The target is a DUF1579 domain-containing protein from Flavihumibacter: MEKISFAISLERGKHLDLQKFAGNWKGTSKVWFEPDVLADESPVQGSIEPILEGRFLLHRYTTHFKDRAIEGLYIIGFDLQSNQFQVAWVDSFHMSTAIMMSKGNPNDHDFEVLGSFPDHQQPPQYWGWRTDMHFEGEELVIVAYMISPAGQSQLATEIRYRAC

The starting binder is an 87-residue miniprotein: MSKKEEFKKEVKKLRKKLSEVFVKLLLEHDFSLSDKYRLAFYAQELVKELKKRIKAFGSLEEFLESQDELVKEFAEKVKEEIKKIKK

Computed backbone of the complex, before any changes:
């Protein structure tokens, strides 16, 4: 399988595909800490813009969790050498001062990446964080699942955007 | 509405109140992502234990009279777990 150049990828490859997410967005952010019990639902505003000549997307958003203001940022890309989507995520509430790095293989269906973070109380253990981005009609949906060290997956967050 | 359905409805209200208490306690601190979900799982285990105790009540009235004590107990246990995480 031949590796393609960035120019070709931007013209008709994964870097073109990523640009479908670009836009100015407004919607709703939801958070769960327990299955079936919504912890918060707040308005969210965000922008997703191509940066560095289309090599990456920069997603910046603002929202709240209850009365706490949240700012967050994703850097989203596709690495041609590894043939993987890659995401760096920071968020003033969820991540505090940490950066989460996530990776995902391309497939026929969706943008999906998997990250991990250590359990600071039980250092040999790790938690997982799976993030999916897709369209449901006109809505851009960004959903994340927390994966416990035991491997149990639980819906954690959802951003549901409409163009504005 | 049957008594069984009323009981389920009131248990749902308690679960939501416990969630709100948990969230309030969580927001008093700037936890890492892992500590947030570690606390969330601890709180979920507390709710499971409370559900077992709730099933032992003989009536809806007995359950409603106990709610404030159940909420206080939940809050104190979560606060204690927070202290362990912060140490």
């Amino acid at each position: 399988m031949e590796k393609i150049s960035f120019a070709i990828s931007l013209e008709r490859g994964k870097h073109l595909d990523l640009q479908k997410f670009a836009g100015n967005w407004k919607g709703t952010s939801k958070v769960w800490f327990e299955p079936d019990v919504l912890a918060d639902e707040s308005p969210v505003q965000g922008s997703i813009e191509p940066i560095l000549e289309g090599r990456f997307l920069l997603h910046r958003y603002t929202t709240h969790f209850k009365d706490r203001a949240i700012e967050g940022l994703y850097i989203i890309g596709f690495d041609l050498q590894s043939n993987q989507f890659q995401v760096a995520w920071v968020d003033s509430f969820h991540m505090s001062t940490a950066i989460m790095m996530s990776k995902g293989n391309p497939n026929d269906h969706d943008f999906e990446v998997l990250g991990s973070f250590p359990d600071h109380q039980q250092p040999p253990q790790y938690w997982g964080w799976r993030t999916d981005m897709h369209f449901e009609g006109e809505e851009l949906v960004i959903v994340a699942y927390m994966i416990s060290p035991a491997g149990q997956s639980q819906l954690a967050t959802e951003i549901r955007y409409r163009a504005c | 509405m049957s008594k069984k359905e009323e009981f389920k409805k009131e248990v749902k209200k308690l679960r939501k109140k416990l969630s709100e208490v948990f969230v309030k306690l969580l927001l008093e601190h700037d936890f890492s992502l892992s500590d947030k979900y570690r606390l969330a799982f601890y709180a979920q285990e507390l709710v499971k234990e409370l559900k077992k105790r709730i099933k032992a009540f003989g009536s809806l009235e007995e359950f409603l009279e106990s709610q404030d004590e159940l909420v206080k107990e939940f809050a104190e246990k979560v606060k204690e777990e927070i202290k362990k995480i912060k140490k």

The binder meets the target mainly through its first two helices and the loop between them. Helix 1 lies against target F33, E34, F65, K66 and R68. Helix 2 also touches F33 and extends across a largely hydrophobic surface that includes target H94, M95, F117, W127, W129 and M146.

All structures and binding effects described here are predicted by computation, not measured. Each step mutates the binder and compares it with the parent, the best design up to that point.

## Step 1: D30Y

D30Y is computed to be unfavorable. In the binder's loop, D30 hydrogen bonds to target S96. Tyrosine gives up that bond and rests against target R68, while binder D35 and Q44 lose their bonds to target Q121 and Q154. The new packing seems a poor trade for these polar contacts.

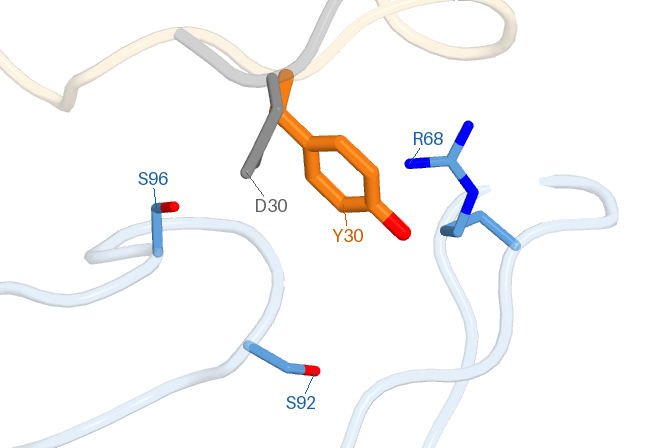
D30Y near target R68, S92 and S96, with the old side chain in gray, the new one in orange and target residues in blue. Dashes in these pictures mark polar contacts in a single prediction; only those that persist from model to model count as bonds in the text.

## Step 2: K4E, R15K, Y37W, A40I

Together, K4E, R15K, Y37W and A40I are computed to be unfavorable. Position 4 stays off the interface, and K15 keeps the salt bridge to target E34. In helix 2, W37 reaches target A156 but loses the tyrosine's contact with target F33 and its bond to the W32 backbone. I40 still touches F33, though binder K36 no longer does. No one mutation can be blamed from this comparison.

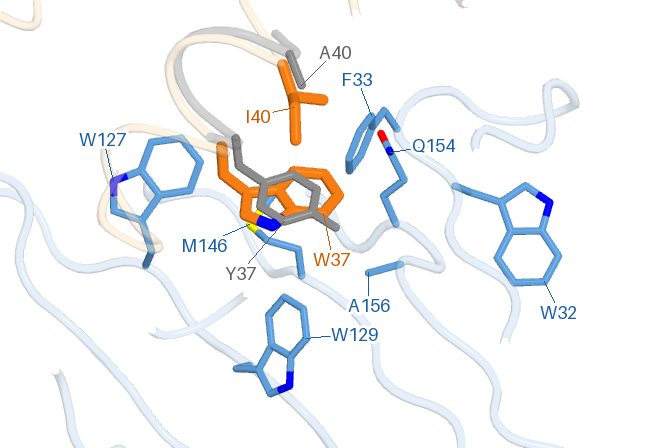
Y37W and A40I among target W32, F33, W127, W129, M146 and A156.

## Step 3: S34A

The computed effect of S34A is neutral. Early in helix 2, serine touches target F117 and W127 and hydrogen bonds to the P118 backbone. Alanine cannot make that bond and sits against F117 and D119, so the hydroxyl appears dispensable. The starting design remains the parent.

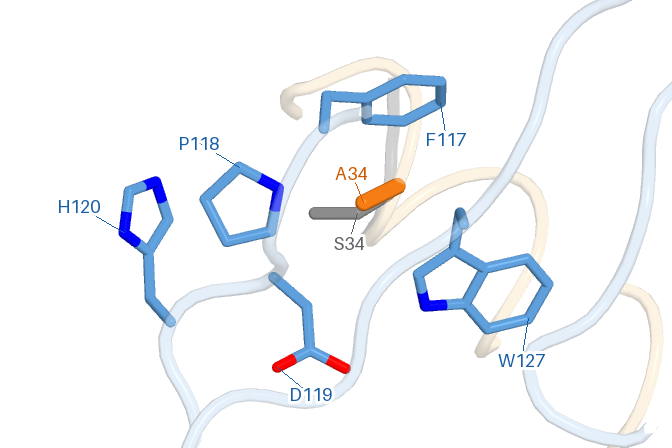
S34A beside target F117, P118, D119 and W127.

## Step 4: L27Q, L33M, Y37I, Q44Y

The combination of L27Q, L33M, Y37I and Q44Y is computed to be strongly unfavorable. Polar Q27 loses leucine's contacts with target R68 and F93. M33 trades target M95 for W89, and I37 lets go of target W32, F33 and W129. Y44 only grazes target E34, without glutamine's bonds to Q154 and the F33 backbone. The cost may be spread over both helices.

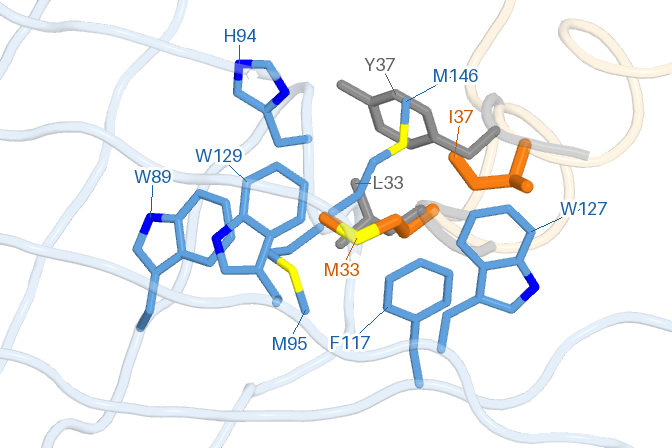
L33M and Y37I with target W89, H94, M95, F117, W127, W129 and M146.

## Step 5: R15L, L26M, F31Y, I85L

R15L, L26M, F31Y and I85L give a variant computed to be much less favorable. Leucine at 15 cannot form the salt bridge to target E34. M26 leaves target F33, and its backbone bonds to target R68 in place of binder L27's. Y31 stays peripheral, and L85 drops a contact with target Q121. A weaker hold by helix 1 is a plausible cause.

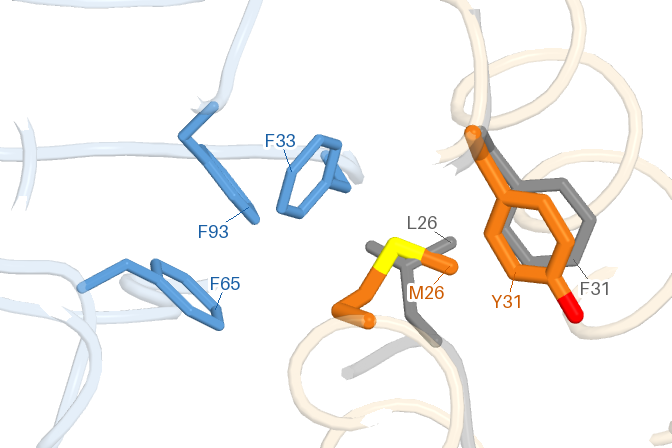
L26M and F31Y near target F33, F65 and F93.

## Step 6: D30L, S34L, Y37V, Q44I

As a set, D30L, S34L, Y37V and Q44I are computed to be highly unfavorable. The variant has no reliably predicted position on the target, so its contacts are unknown. Each replaced side chain made a hydrogen bond, to target S96, P118, W32 or Q154, that its aliphatic replacement cannot make.

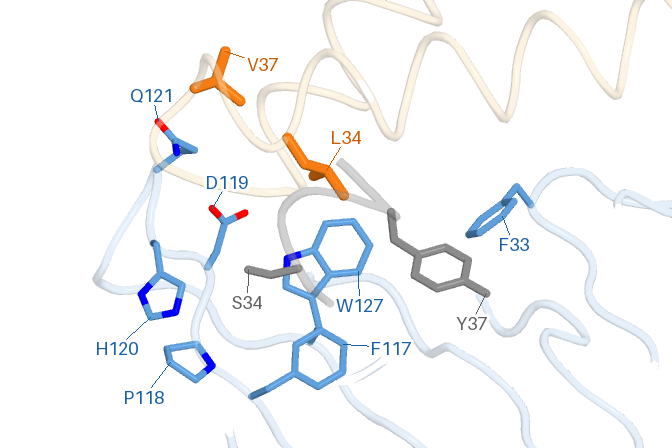
Y37V and S34L, laid onto the parent's pose, near target F33, F117, P118 and W127.

## Step 7: S19M, L33M, S34A, L70F

S19M, L33M, S34A and L70F are together computed to be favorable. In helix 1, S19 only brushes target V37, whereas the longer methionine lies across F33, E34, V37 and A39. M33 retains leucine's partners and adds target W89 and M100. A34 sits as it did in step 3, and F70 in helix 3 is off the interface.

Binder Y37 loses its bond to target W32, but the flexible methionines may more than compensate by covering extra hydrophobic surface. Neither is tested alone, so the credit stays shared. All four mutations carry forward into the new parent.

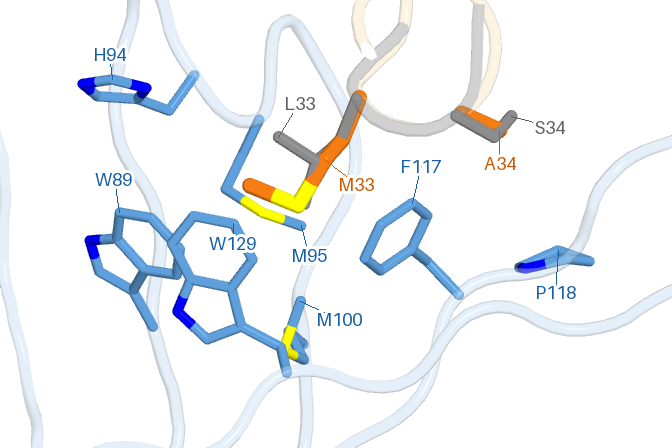
L33M and S34A with target W89, H94, M95, M100, F117, P118 and W129.

## Step 8: R15K, F31Y, K36M, R38A

Against this parent, R15K, F31Y, K36M and R38A are computed to be strongly unfavorable. K15 still pairs with target E34, and Y31 remains marginal. In helix 2, M36 stays against target F33 and F93 but lacks lysine's hydrogen bonds to the F93 and H94 backbone. A38 touches target W127 and forfeits arginine's salt bridge to D119. Losing these charged groups may explain the drop.

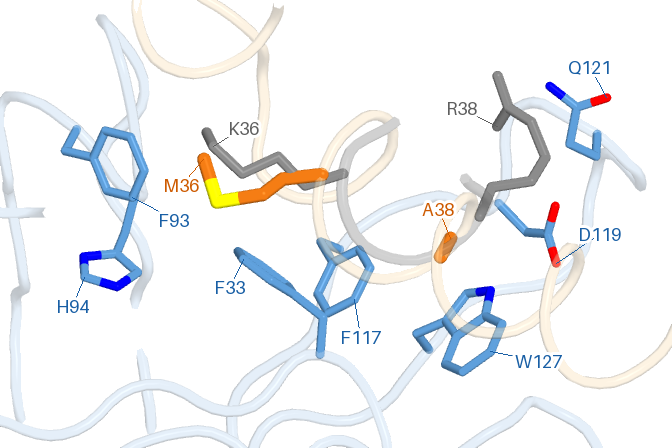
K36M and R38A near target F33, F93, H94, D119, Q121 and W127.

## Step 9: L26F

On its own, L26F is computed to be very unfavorable. The ring keeps leucine's contact with target F33 and adds F93, but its helix 1 neighbors lose out: M19 leaves target A39, F22 leaves F33, and L27 stops packing against R68. The bulkier residue probably disturbs how the helix sits, at a cost its new contacts do not repay.

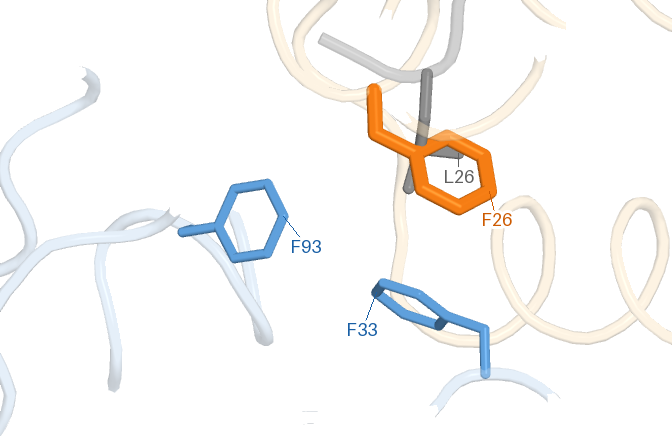
L26F beside target F33 and F93.

## Step 10: R15L, H29R, D30Y, Y37V

R15L, H29R, D30Y and Y37V are computed to be severely unfavorable, and no dependable complex is predicted. In the parent, these positions engage target E34, R68, S96 and the patch around W127 and W129. D30Y is already costly alone, and valine offers that patch far less surface than tyrosine, but the individual shares are unknown.

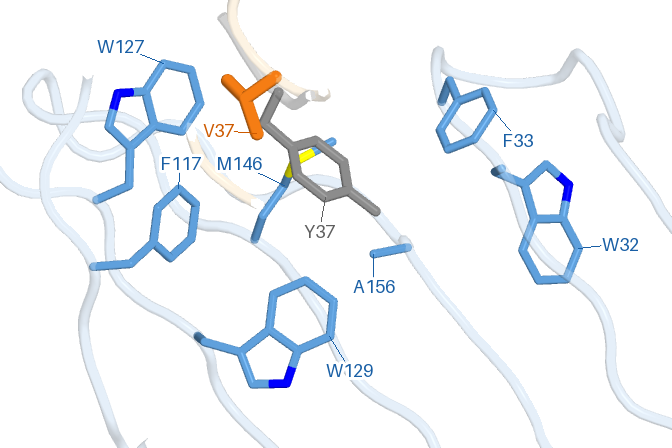
Y37V among target F33, W127, W129 and M146.

## Step 11: E20V, F22Y, L27F, K36S

Combining E20V, F22Y, L27F and K36S is computed to be strongly unfavorable, and the binder's placement becomes uncertain. Valine cannot keep E20's salt bridge to target K66, and serine is probably too short to replace K36 at the F93 and H94 backbone. The other mutations enlarge side chains that rest on target F33 and F65.

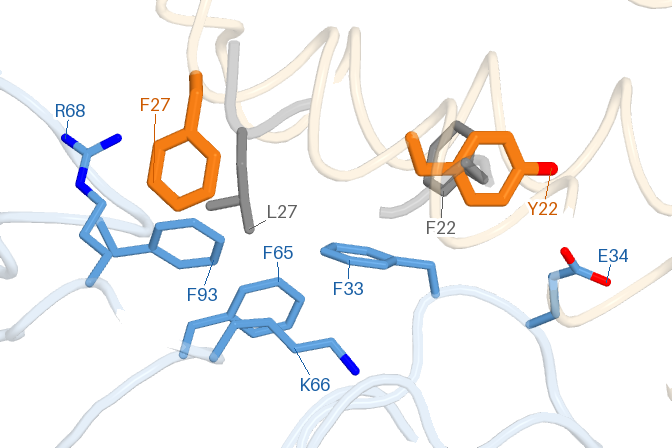
L27F and F22Y near target F33, F65, K66, R68 and F93.

## Step 12: F22Y

Taken alone, F22Y is computed to be unfavorable. The ring still meets target F33, but binder M19 loses F33 and L27 loses target F93. The added hydroxyl finds no hydrogen bond on the target and may nudge this hydrophobic cluster out of place.

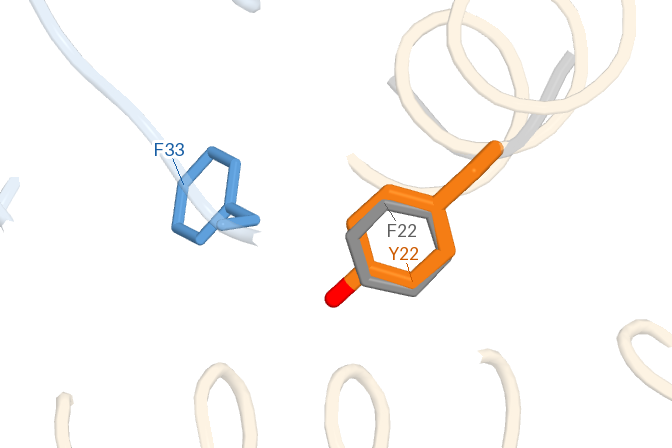
F22Y next to target F33.

## Step 13: R15K

R15K is computed to make little difference, and the parent is kept. Lysine preserves the salt bridge to target E34 and loses arginine's hydrogen bond to the P35 backbone. Either positive side chain appears adequate here.

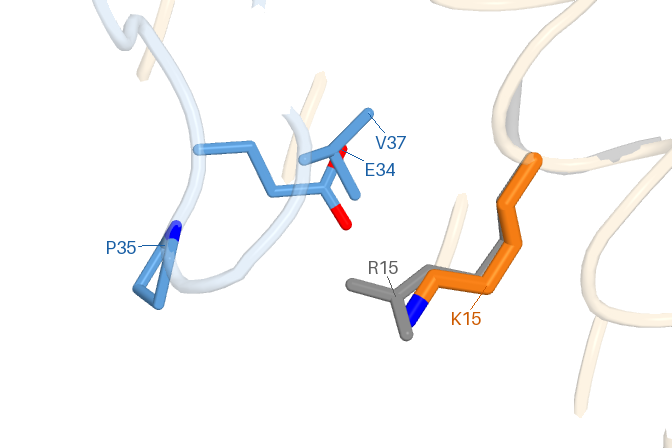
R15K with target E34, P35 and V37.

## Step 14: F22V, L27R, A34M, V47L

The variant with F22V, L27R, A34M and V47L is computed to be far less favorable. V22 no longer reaches target F33, which binder M19 also loses. R27 gains a salt bridge to target D67 but gives up packing against R68 and F93. M34 adds target P118 and W127, while L47 makes no lasting contact. The thinner hydrophobic cover from helix 1 may outweigh the gains.

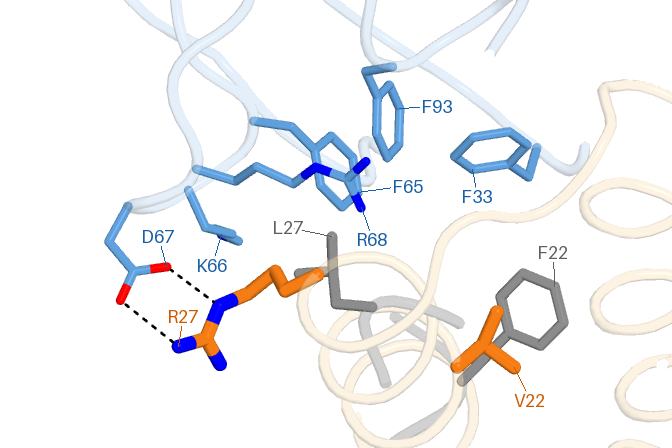
L27R and F22V near target F33, F65, K66, D67, R68 and F93.

## Step 15: R15Y, K17R, V23A, L26F

R15Y, K17R, V23A and L26F, all in helix 1, are computed to be strongly unfavorable. Y15 loses target E34, R17 stays out of contact, and A23 keeps target K66 but not F65. F26 spreads over target F33, F65 and F93, while binder M19 and F22 lose F33. Shrinking position 23 does not appear to rescue L26F in this company.

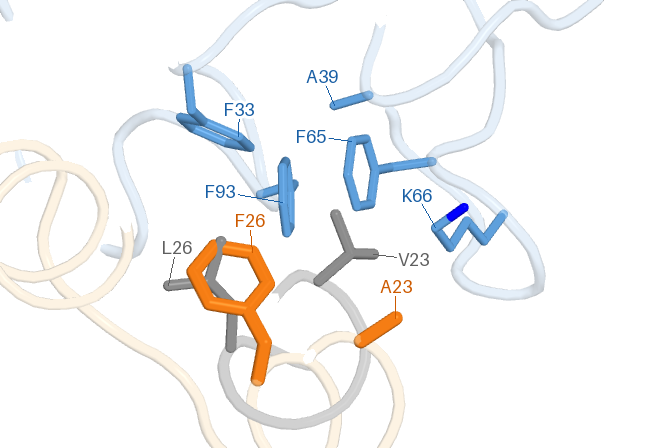
L26F and V23A with target F33, A39, F65, K66 and F93.

## Step 16: Y37W

By itself, Y37W is computed to be favorable. Tryptophan keeps tyrosine's contacts with target F33, W127, W129 and M146 and extends to A156. The larger ring probably fills this hydrophobic patch better, and the parent's tyrosine has no bond to target W32 left to lose. In step 2, with different companions and another parent, W37 misses F33, so context seems to matter. Y37W carries forward.

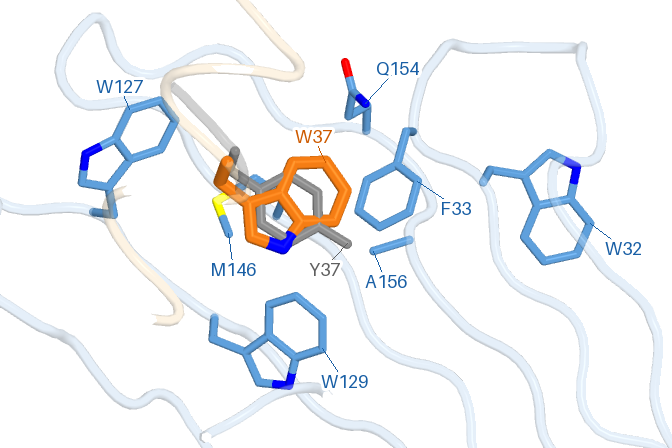
Y37W among target F33, W127, W129, M146 and A156.

## Step 17: R15K, D30S, F31I, Q44T

R15K, D30S, F31I and Q44T bring a change computed to be strongly unfavorable. K15 holds target E34 but loses P35 and V37. In the loop, S30 no longer hydrogen bonds to target S96, and I31 drifts out of contact. The shorter T44 misses target Q154 and the F33 backbone. Since R15K is neutral on the previous parent, the other mutations are the likelier cause.

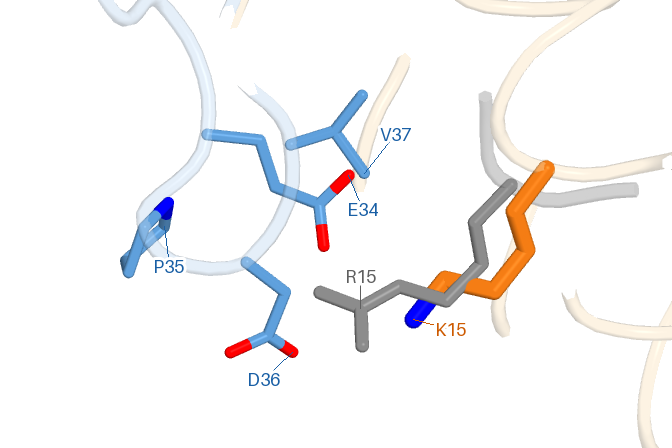
R15K beside target E34, P35, D36 and V37.

## Step 18: A40I

A40I is computed to be unfavorable. Both side chains touch target F33, but with isoleucine, binder K36 loses F33 and Q44 stops packing against target E34. Binder V23 gains F33, a reshuffle also seen in step 2. The branched side chain may crowd its neighbors in helix 2.

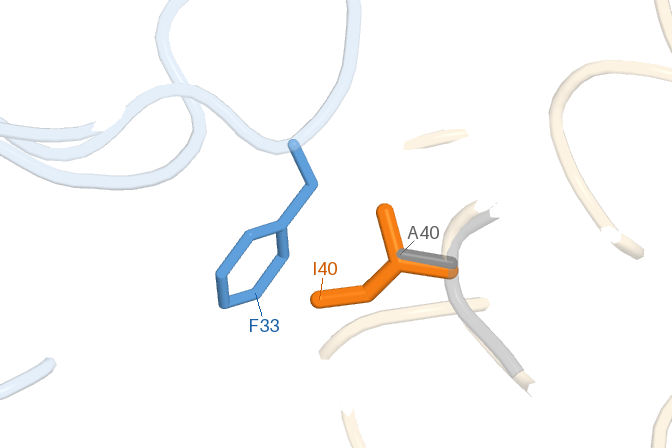
A40I against target F33.

## What the target wants

The best design comes from step 16. It carries S19M, L33M, S34A, Y37W and L70F, has a confidently modelled interface, and is predicted to improve on the start.

Its sequence is: MSKKEEFKKEVKKLRKKLMEVFVKLLLEHDFSMADKWRLAFYAQELVKELKKRIKAFGSLEEFLESQDEFVKEFAEKVKEEIKKIKK

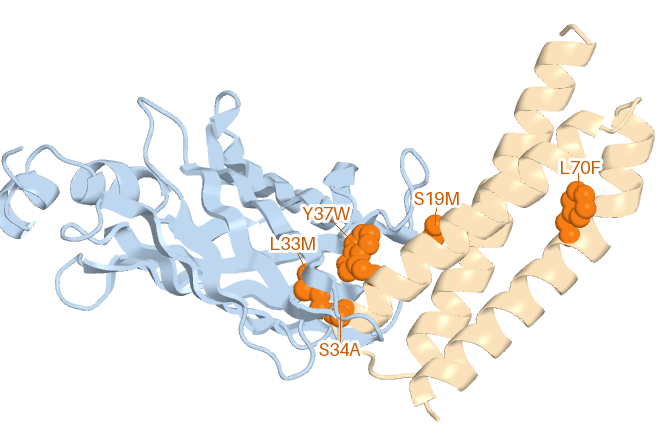
The final complex, with the target in pale blue, the binder in pale orange and side chains that differ from the start as orange spheres.

The predictions favor a close hydrophobic fit around target F33, supplied by binder M19, F22, L26, W37 and A40. Position 37 does best with tryptophan, which also covers target W127, W129, M146 and A156. Methionines at 19 and 33 extend the contact surface, although their support comes from a combined change. Binder V23 and L27 cover target F65 and K66, and F41 lies over M146 and S148.

Around this core, the predictions favor keeping the polar partners: arginine or lysine at binder 15 for target E34, D30 for target S96, K36 for the target F93 backbone, R38 for target D119, and Q44 for target Q154. The evidence for the last three comes only from grouped mutations. Position 34 accepts either serine or alanine.

The clearest things to avoid are extra bulk at binder 26 and 40, and tyrosine at 22 and 30. Each of these substitutions still touches the target, yet each is computed to be unfavorable and costs other binder residues their contacts.